A binder at this site had to cover aromatic and aliphatic side chains while also accommodating the charges, amides and exposed backbone around them. The target was a DUF386 domain-containing protein from Vibrio, and the starting design was a helical minibinder of 63 residues. All structures and binding outcomes described here were computed, and none was measured.

Target sequence: MILGNLNDINLKNDIPEQIWNALKFVRDNDLNKLDDGRYNIDGDNLFINVMTVDSVSKDSKSCELHRNYADIQILIEGEELMEYATSREEFLPVTEYDATNDFQSINPTGGVSTLILKPNMFAVFYPNEPHKPTCFINEIKTIRKAVLKVHTNFLQKLI

Starting binder: MKRRSKRKREKRRQAQELMFQMFFLVQRFEEEVADGKASKEDYEEFRQEFDRLWNELQALLAQ

Computed backbone of the complex, before any changes:
């Protein structure tokens, strides 16, 4: 997991190269001006979802994990609470893995950490890292966010 | 939301998607050139894919 800010001038030096390569694409484009929707960038290897959603109670849903993609979750407007678990293997499944959507709901059995995002902040969740995004801090808010999906094929250059 | 408004937004989204694909293609090819790994075949593949994306964008904008 990486927590960062798109406005950080040291970002290129502080994150893995392939995460930087995906993020510099985002930095070169003004996300505030994009319409909501999906944008395919390199087939299934790299795409971005831009969305406007209402935040929910962190207690109203389970954590999620993905097996084939890293998430780069970027807050555009509003405020967002996320939960994160550092253990990739200490959880109870809530659902079966959905291979079509690369998605599984789980409950972490280890400790969780809380992340607070403001606009231009981002969180990177690698494959199999449990996370619970789109939660409110104090009350339901409409937020605007982008989720950049980075396939493991794109990440392999990090090895 | 008006039908005309929705069509205009979808056309704009599609045009932006093609521009993102072209931007990414250029970025990847520039990395190959900088690393000294760009072969003649790589250049030809880049040019063909860039022309394909460009033609799709022109066709979209002509609608």
């Amino acid at each position: 997991m990486i927590l960062g800010n798109l406005n950080d001038i040291n970002l290129k030096n502080d994150i893995p190269e392939q995460i930087w390569n995906a993020l510099k694409f985002v930095r070169d484009n003004d996300l505030n001006k994009l319409d909501d929707g999906r944008y395919n960038i390199d087939g299934d290897n790299l795409f971005i979802n831009v969305m406007t959603v209402d935040s929910v109670s962190k207690d109203s849903k389970s954590c999620e994990l993905h097996r084939n993609y890293a998430d780069i979750q970027i807050l555009i407007e509003g405020e967002e609470l996320m939960e994160y678990a550092t253990s990739r293997e200490e959880f109870l499944p809530v659902t079966e893995y959905d291979a079509t959507n690369d998605f599984q709901s789980i409950n972490p059995t280890g400790g969780v950490s809380t992340l607070i995002l403001k606009p231009n902040m981002f969180a990177v969740f690698y494959p199999n890292e449990p996370h619970k995004p789109t939660c409110f801090i104090n009350e339901i808010k409409t937020i605007r966010k982008a989720v950049l999906k980075v396939h493991t094929n794109f990440l392999q250059k990090l090895i | 939301m008006k039908r005309r408004s929705k069509r205009k937004r979808e056309k704009r989204r599609q045009a932006q998607e093609l521009m993102f694909q072209m931007f990414f293609l250029v970025q990847r090819f520039e990395e190959e050139v900088a690393d000294g790994k760009a072969s003649k075949e790589d250049y030809e593949e880049f040019r063909q894919e860039f022309d394909r994306l460009w033609n799709e964008l022109q066709a979209l904008l002509a609608q």

The binder's first helix lay across the target's F25, L34, Y39, I41, L46 and F154, with the target's acidic D35 and D42 alongside. Each mutant was made from the best design so far, called the parent, and compared with it. Changes always refer to the binder.

The first mutant combined R12Y and E31A. R12 had formed a salt bridge with the target's D35, while E31 only grazed the target's N21 and K24. Predicted affinity was lower. Neither new residue kept a steady contact, and the binder's Q16 came off the target's Y39. Losing the salt bridge was a plausible cause, although the two changes were not separated.

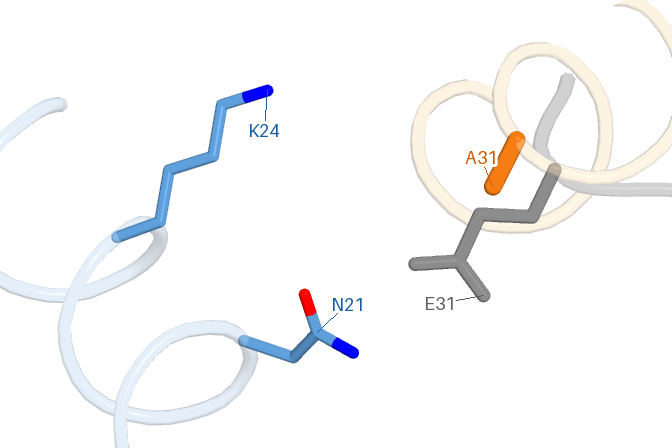
E31A near the target's N21 and K24, with the old side chain in gray, the new one in orange and target residues in blue. These views use one predicted model apiece and draw its polar contacts as dashes; some don't hold up in repeat predictions, and the text doesn't count them.

F20W, Q21H and F24N altered the middle of the helix. F20 had rested on the target's F25, N29, L34 and Y39. Q21 had touched the target's N40 and I41 and hydrogen-bonded to the N40 backbone, and F24 had covered the target's I41, D42, L46 and F154. The combination was predicted to diminish binding greatly. W20 reached further, to the target's V26 and I48, and bonded to its F25 backbone, but H21 merely brushed I41 and N24 met only F25 and I41. The tryptophan's added reach apparently could not offset the lost N40 bond and aromatic cover.

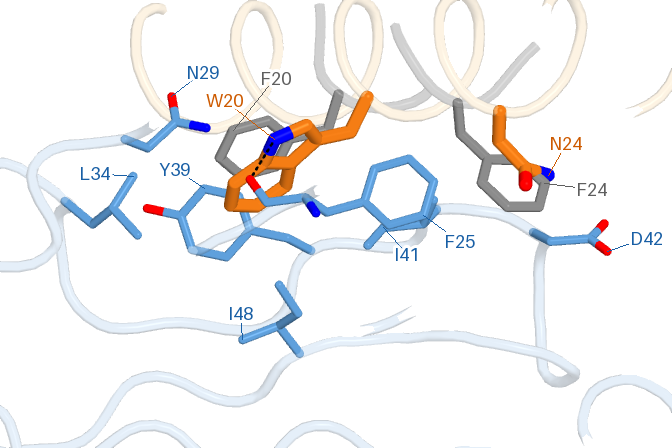
F20W and F24N with the target's F25, L34, Y39, I41, D42 and I48.

F20L came with D35K. The phenylalanine lay on the target's F25, N29, L34 and Y39, whereas the binder's D35 had no lasting contact. The pair was predicted to boost binding, and this mutant became the parent. L20 kept the ring's partners and added the target's I41, and K35 formed a salt bridge with the target's E17. The binder's Q16 also gained hydrogen bonds to the target's Y39 and K33 backbone, though its R9 left the target's D35. A better hydrophobic fit, the new charge pair or both could have been responsible.

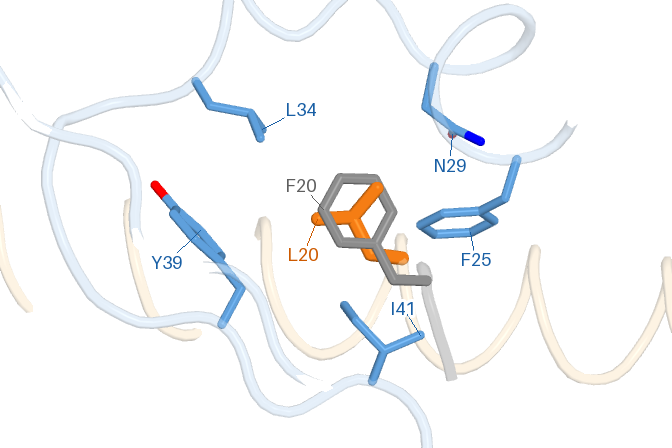
F20L among the target's F25, N29, L34, Y39 and I41.

L20E, F23L and F24L were then made together. L20 sat in the patch around the target's F25, L34, Y39 and I41, F23 leaned on the target's F25, D28 and N29, and F24 stretched from the target's F25 to F154. Predicted affinity fell sharply, and the binder could no longer be placed with confidence. Burying a carboxylate among nonpolar side chains was probably costly, and the smaller leucines may have added to the damage.

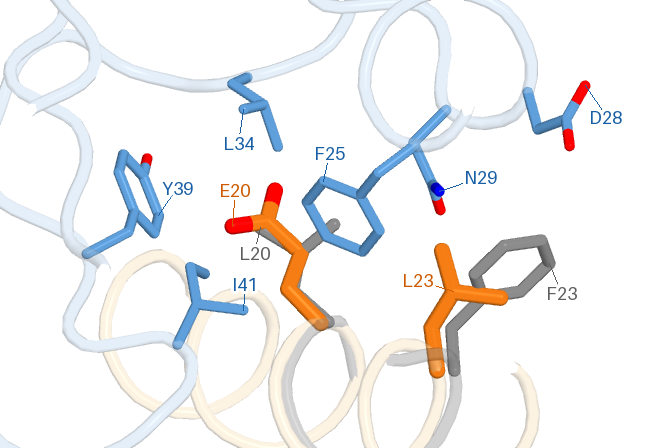
F23L and L20E laid onto the parent's pose, near the target's F25, D28, N29, L34, Y39 and I41.

R13A and Q27N shortened two polar side chains. R13 had hydrogen-bonded to the target's R38 backbone and lain against Y39, while Q27 had bonded to the target's N21 backbone and touched F25. This mutant was predicted to bind far more weakly. A13 made only glancing contact with the target's Y39, as did N27 with K24 and D28, and the binder's Q16 lost its hold on the target's K33 and L34. Both replacements seemed too short to reach the backbone groups their predecessors had used.

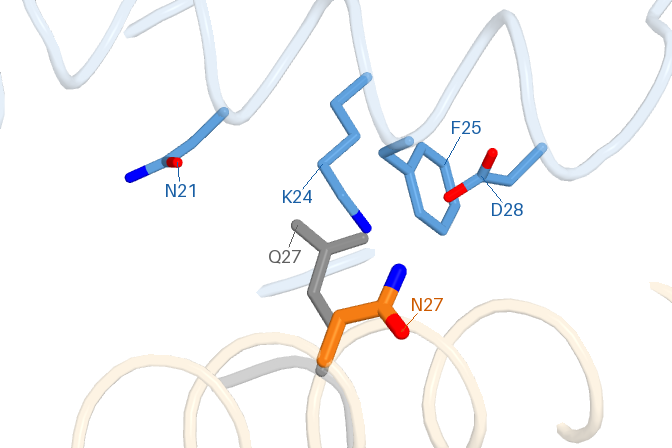
Q27N beside the target's N21, K24, F25 and D28.

Another mutant carried E17L, F24L and K35H. The binder's E17 had packed against the target's Y39 and N40 and bonded to the N40 backbone. F24 covered the patch around the target's I41, L46 and F154, and K35 paired with the target's E17. The result was a large drop in predicted affinity, with no reliable pose. The changes removed a hydrogen-bonding side chain, an aromatic ring and a dependable positive charge at once, so the blame could not be assigned.

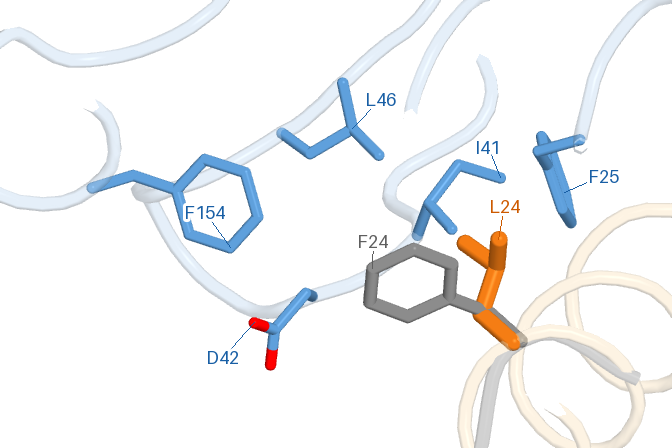
F24L laid onto the parent's pose, with the target's F25, I41, D42, L46 and F154.

Q16N was made alone. The glutamine had touched the target's L34 and hydrogen-bonded to its Y39 and K33 backbone. Predicted affinity was higher, and the change was carried forward. N16 kept only the contact with the target's L34, while the binder's R9 returned to the target's D35. These contacts did not readily explain the gain, since hydrogen bonds had been given up.

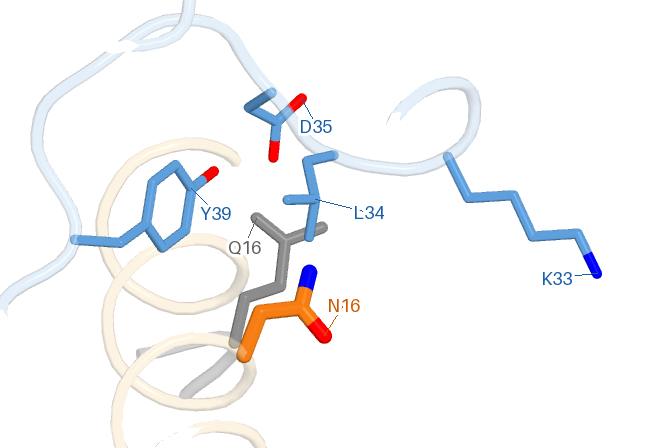
Q16N near the target's K33, L34, D35 and Y39.

R9K, R28M and E32M came next. R9 lay against the target's D35, R28 formed a salt bridge with the target's D42, and E32 had no steady partner. Together they were predicted to boost binding, giving a new parent. K9 stayed on the target's D35, M28 settled against N21, F154 and the C-terminal I159, and M32 brushed I159. The binder's K35 and K37 also closed onto that residue, K37 bonding to its backbone, while the binder's E31 lost a hydrogen bond to the target's N21. Extending nonpolar contact to the target's C terminus may have outweighed an exposed salt bridge, though no change was tested singly.

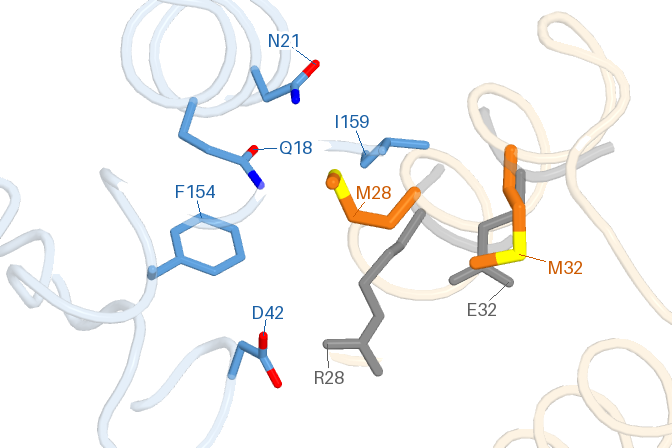
R28M and E32M with the target's Q18, N21, D42, F154 and I159.

N16Q was combined with A34E and L53V. N16 touched the target's L34, while the binder's A34 and its second-helix L53 made no regular contact. Predicted affinity was essentially unchanged, and the parent was kept. Q16 recovered its hydrogen bond to the target's Y39, and E34 and V53 stayed clear of the interface. That bond seemed to be worth little, and asparagine's earlier advantage was not evident in this setting.

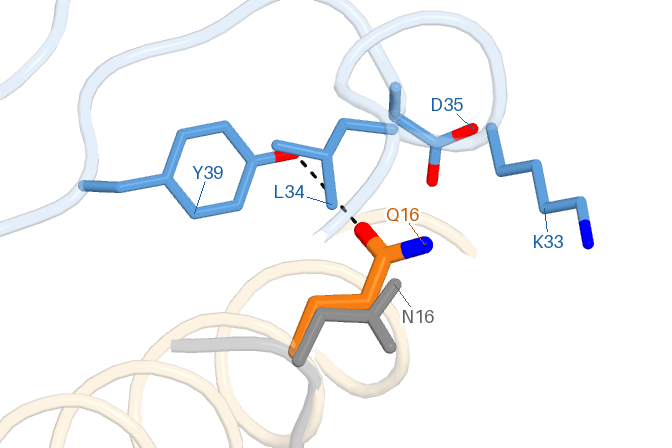
N16Q beside the target's K33, L34, D35 and Y39.

E17K and Q27E changed the charge at two hydrogen-bonding positions. The binder's E17 engaged the target's Y39 and N40 backbone, and Q27 bonded to the target's N21 backbone while touching K24 and F25. They were predicted to diminish binding severely, and no trustworthy pose emerged. Lysine cannot accept a hydrogen bond as glutamate does, and a charged glutamate cannot donate one as glutamine does, so either backbone link might have been broken.

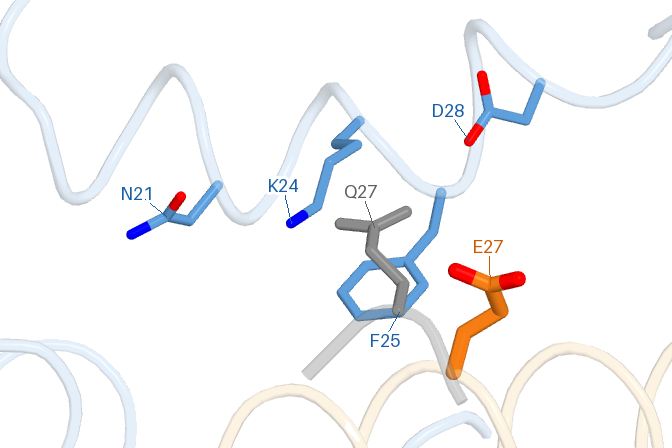
Q27E laid onto the parent's pose, near the target's N21, K24, F25 and D28.

Q21V and F24M followed. Q21 had bonded to the target's N40 backbone and touched I41, and F24 had spanned the target's F25, I41, D42, L46 and F154. The mutant had lower predicted affinity. V21 retained only the target's I41, and M24 held F25, I41 and L46 but missed D42 and F154. The binder's M28 also left the target's N21, and K37 released I159. Nonpolar replacements appeared to preserve part of the packing without supplying the backbone bond or the ring's breadth.

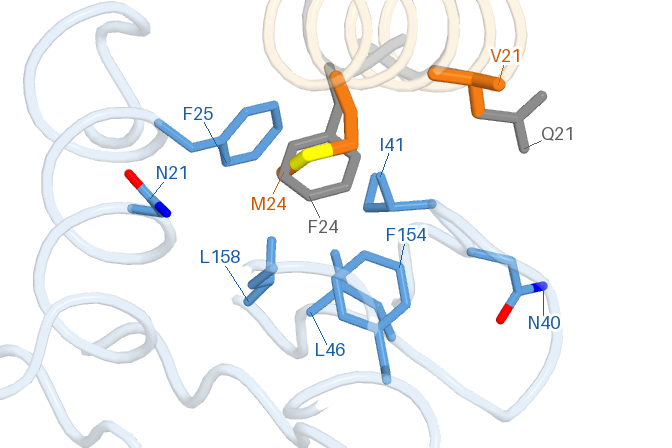
F24M and Q21V with the target's F25, N40, I41, L46 and F154.

A34E was then tested by itself, at a first-helix position that had no steady contact with the target. Predicted binding stayed about level, and the change was not retained. The glutamate found no partner either, consistent with a position outside the interface.

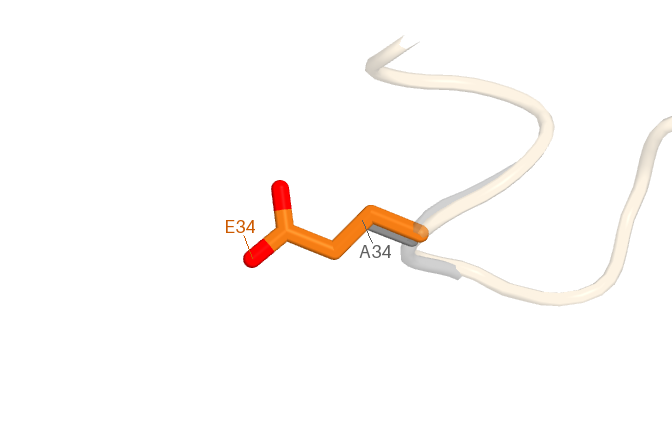
A34E, with no target residue close enough to be drawn.

K6P was paired with A34E, and neither original residue had a persistent target contact. Again there was no appreciable shift in predicted affinity, and the parent stood. Both new residues remained off the target. Proline usually disrupts a helix, but position 6 may have been near enough to the N terminus to spare the binding face.

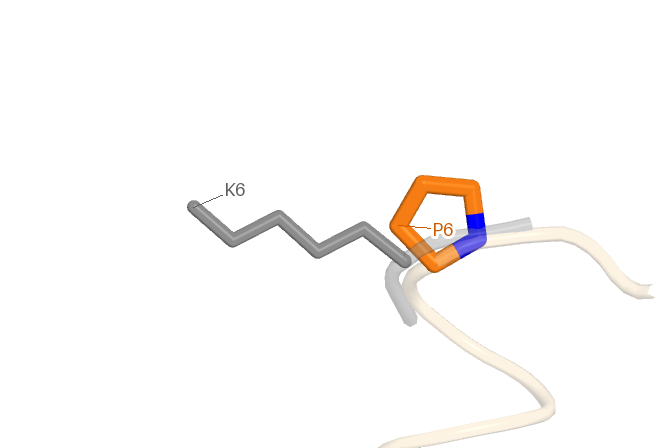
K6P, with no target residue near enough to appear.

L20E on its own replaced the leucine lying among the target's F25, N29, L34, Y39 and I41. Predicted affinity was far lower, and the complex lacked a dependable pose. This change was therefore sufficient to produce the kind of loss seen when it accompanied F23L and F24L. The likely cause was a charge stripped of water in a largely nonpolar patch.

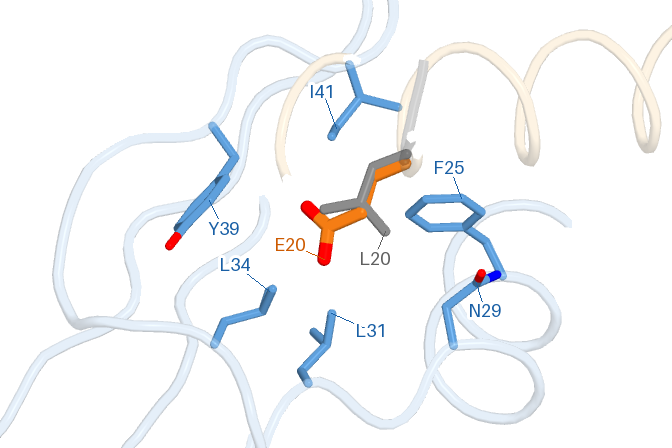
L20E laid onto the parent's pose, among the target's F25, N29, L31, L34, Y39 and I41.

L20A put a methyl group in place of the same leucine, against the target's F25, N29, L34, Y39 and I41. It too was predicted to diminish binding greatly, leaving the placement uncertain. Since alanine brought no charge, the result suggested that the patch needed filling by a side chain of some bulk.

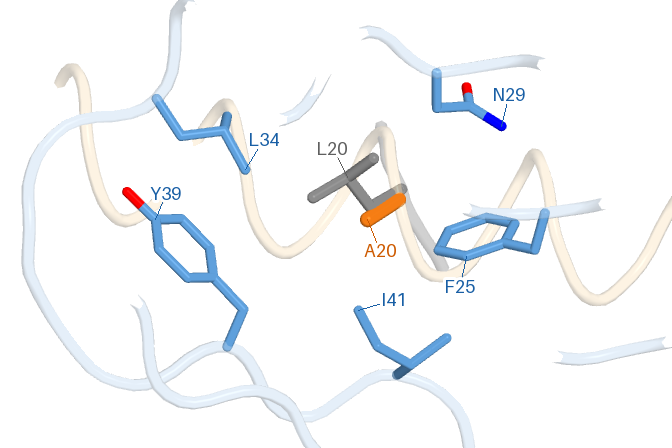
L20A laid onto the parent's pose, among the target's F25, N29, L34, Y39 and I41.

R12F, E17V and K37E were introduced together. R12 had paired with the target's D35, the binder's E17 had engaged the target's Y39 and N40, and K37, in the binder's loop, had held the target's I159. Predicted affinity dropped steeply, and no convincing pose was found. Polar links along the whole interface were probably disturbed. Every mutant that replaced the binder's E17 had lost its pose, but each also carried other changes.

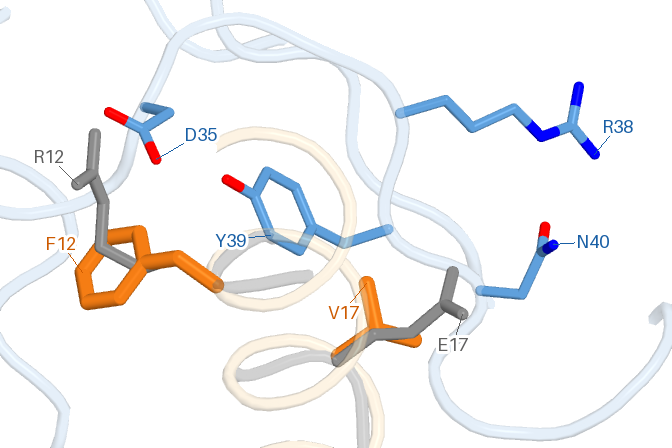
E17V and R12F laid onto the parent's pose, with the target's D35, R38, Y39 and N40.

The best design overall carried R9K, Q16N, F20L, R28M, E32M and D35K. Its modelled interface was confident, and its predicted affinity was far higher than that of the starting design.

Final binder: MKRRSKRKKEKRRQANELMLQMFFLVQMFEEMVAKGKASKEDYEEFRQEFDRLWNELQALLAQ

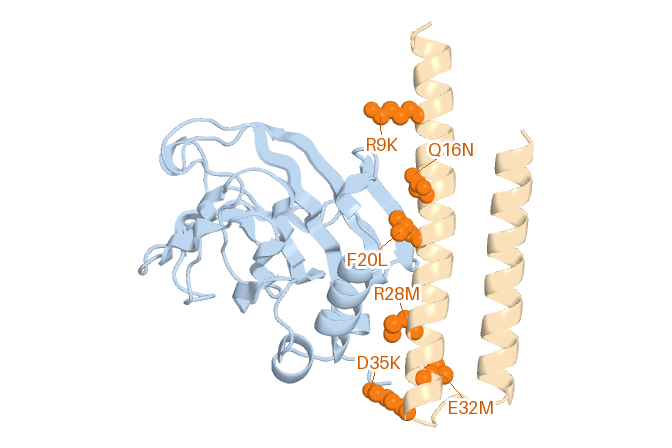
The final complex, with the target in pale blue, the binder in pale orange and side chains that differ from the start as orange spheres.

For this target, the predictions favored a helix with a nonpolar center and polar anchors around it. The firmest evidence concerned binder position 20, which needed a substantial hydrophobe such as leucine against the target's F25, L34, Y39 and I41, and tolerated neither glutamate nor alanine. The other preferences rested mostly on combined changes. Phenylalanine was favored at binder position 24, reaching the target's L46 and F154, and methionine at 28, extending the packing to I159.

The favored polar residues were the binder's R13, E17, Q21 and Q27, which bonded to the target's backbone at R38, N40 and N21. The binder's R12 and K35 supplied positive charges opposite the target's D35 and E17, and its K37 held the target's C terminus. Binder position 16 accepted either amide, with some support for asparagine, while positions 6, 34 and 53 tolerated the changes tried. The predictions argued against burying charge in the central patch, leaving it underfilled, or replacing the backbone-binding residues with shorter, nonpolar or differently charged ones.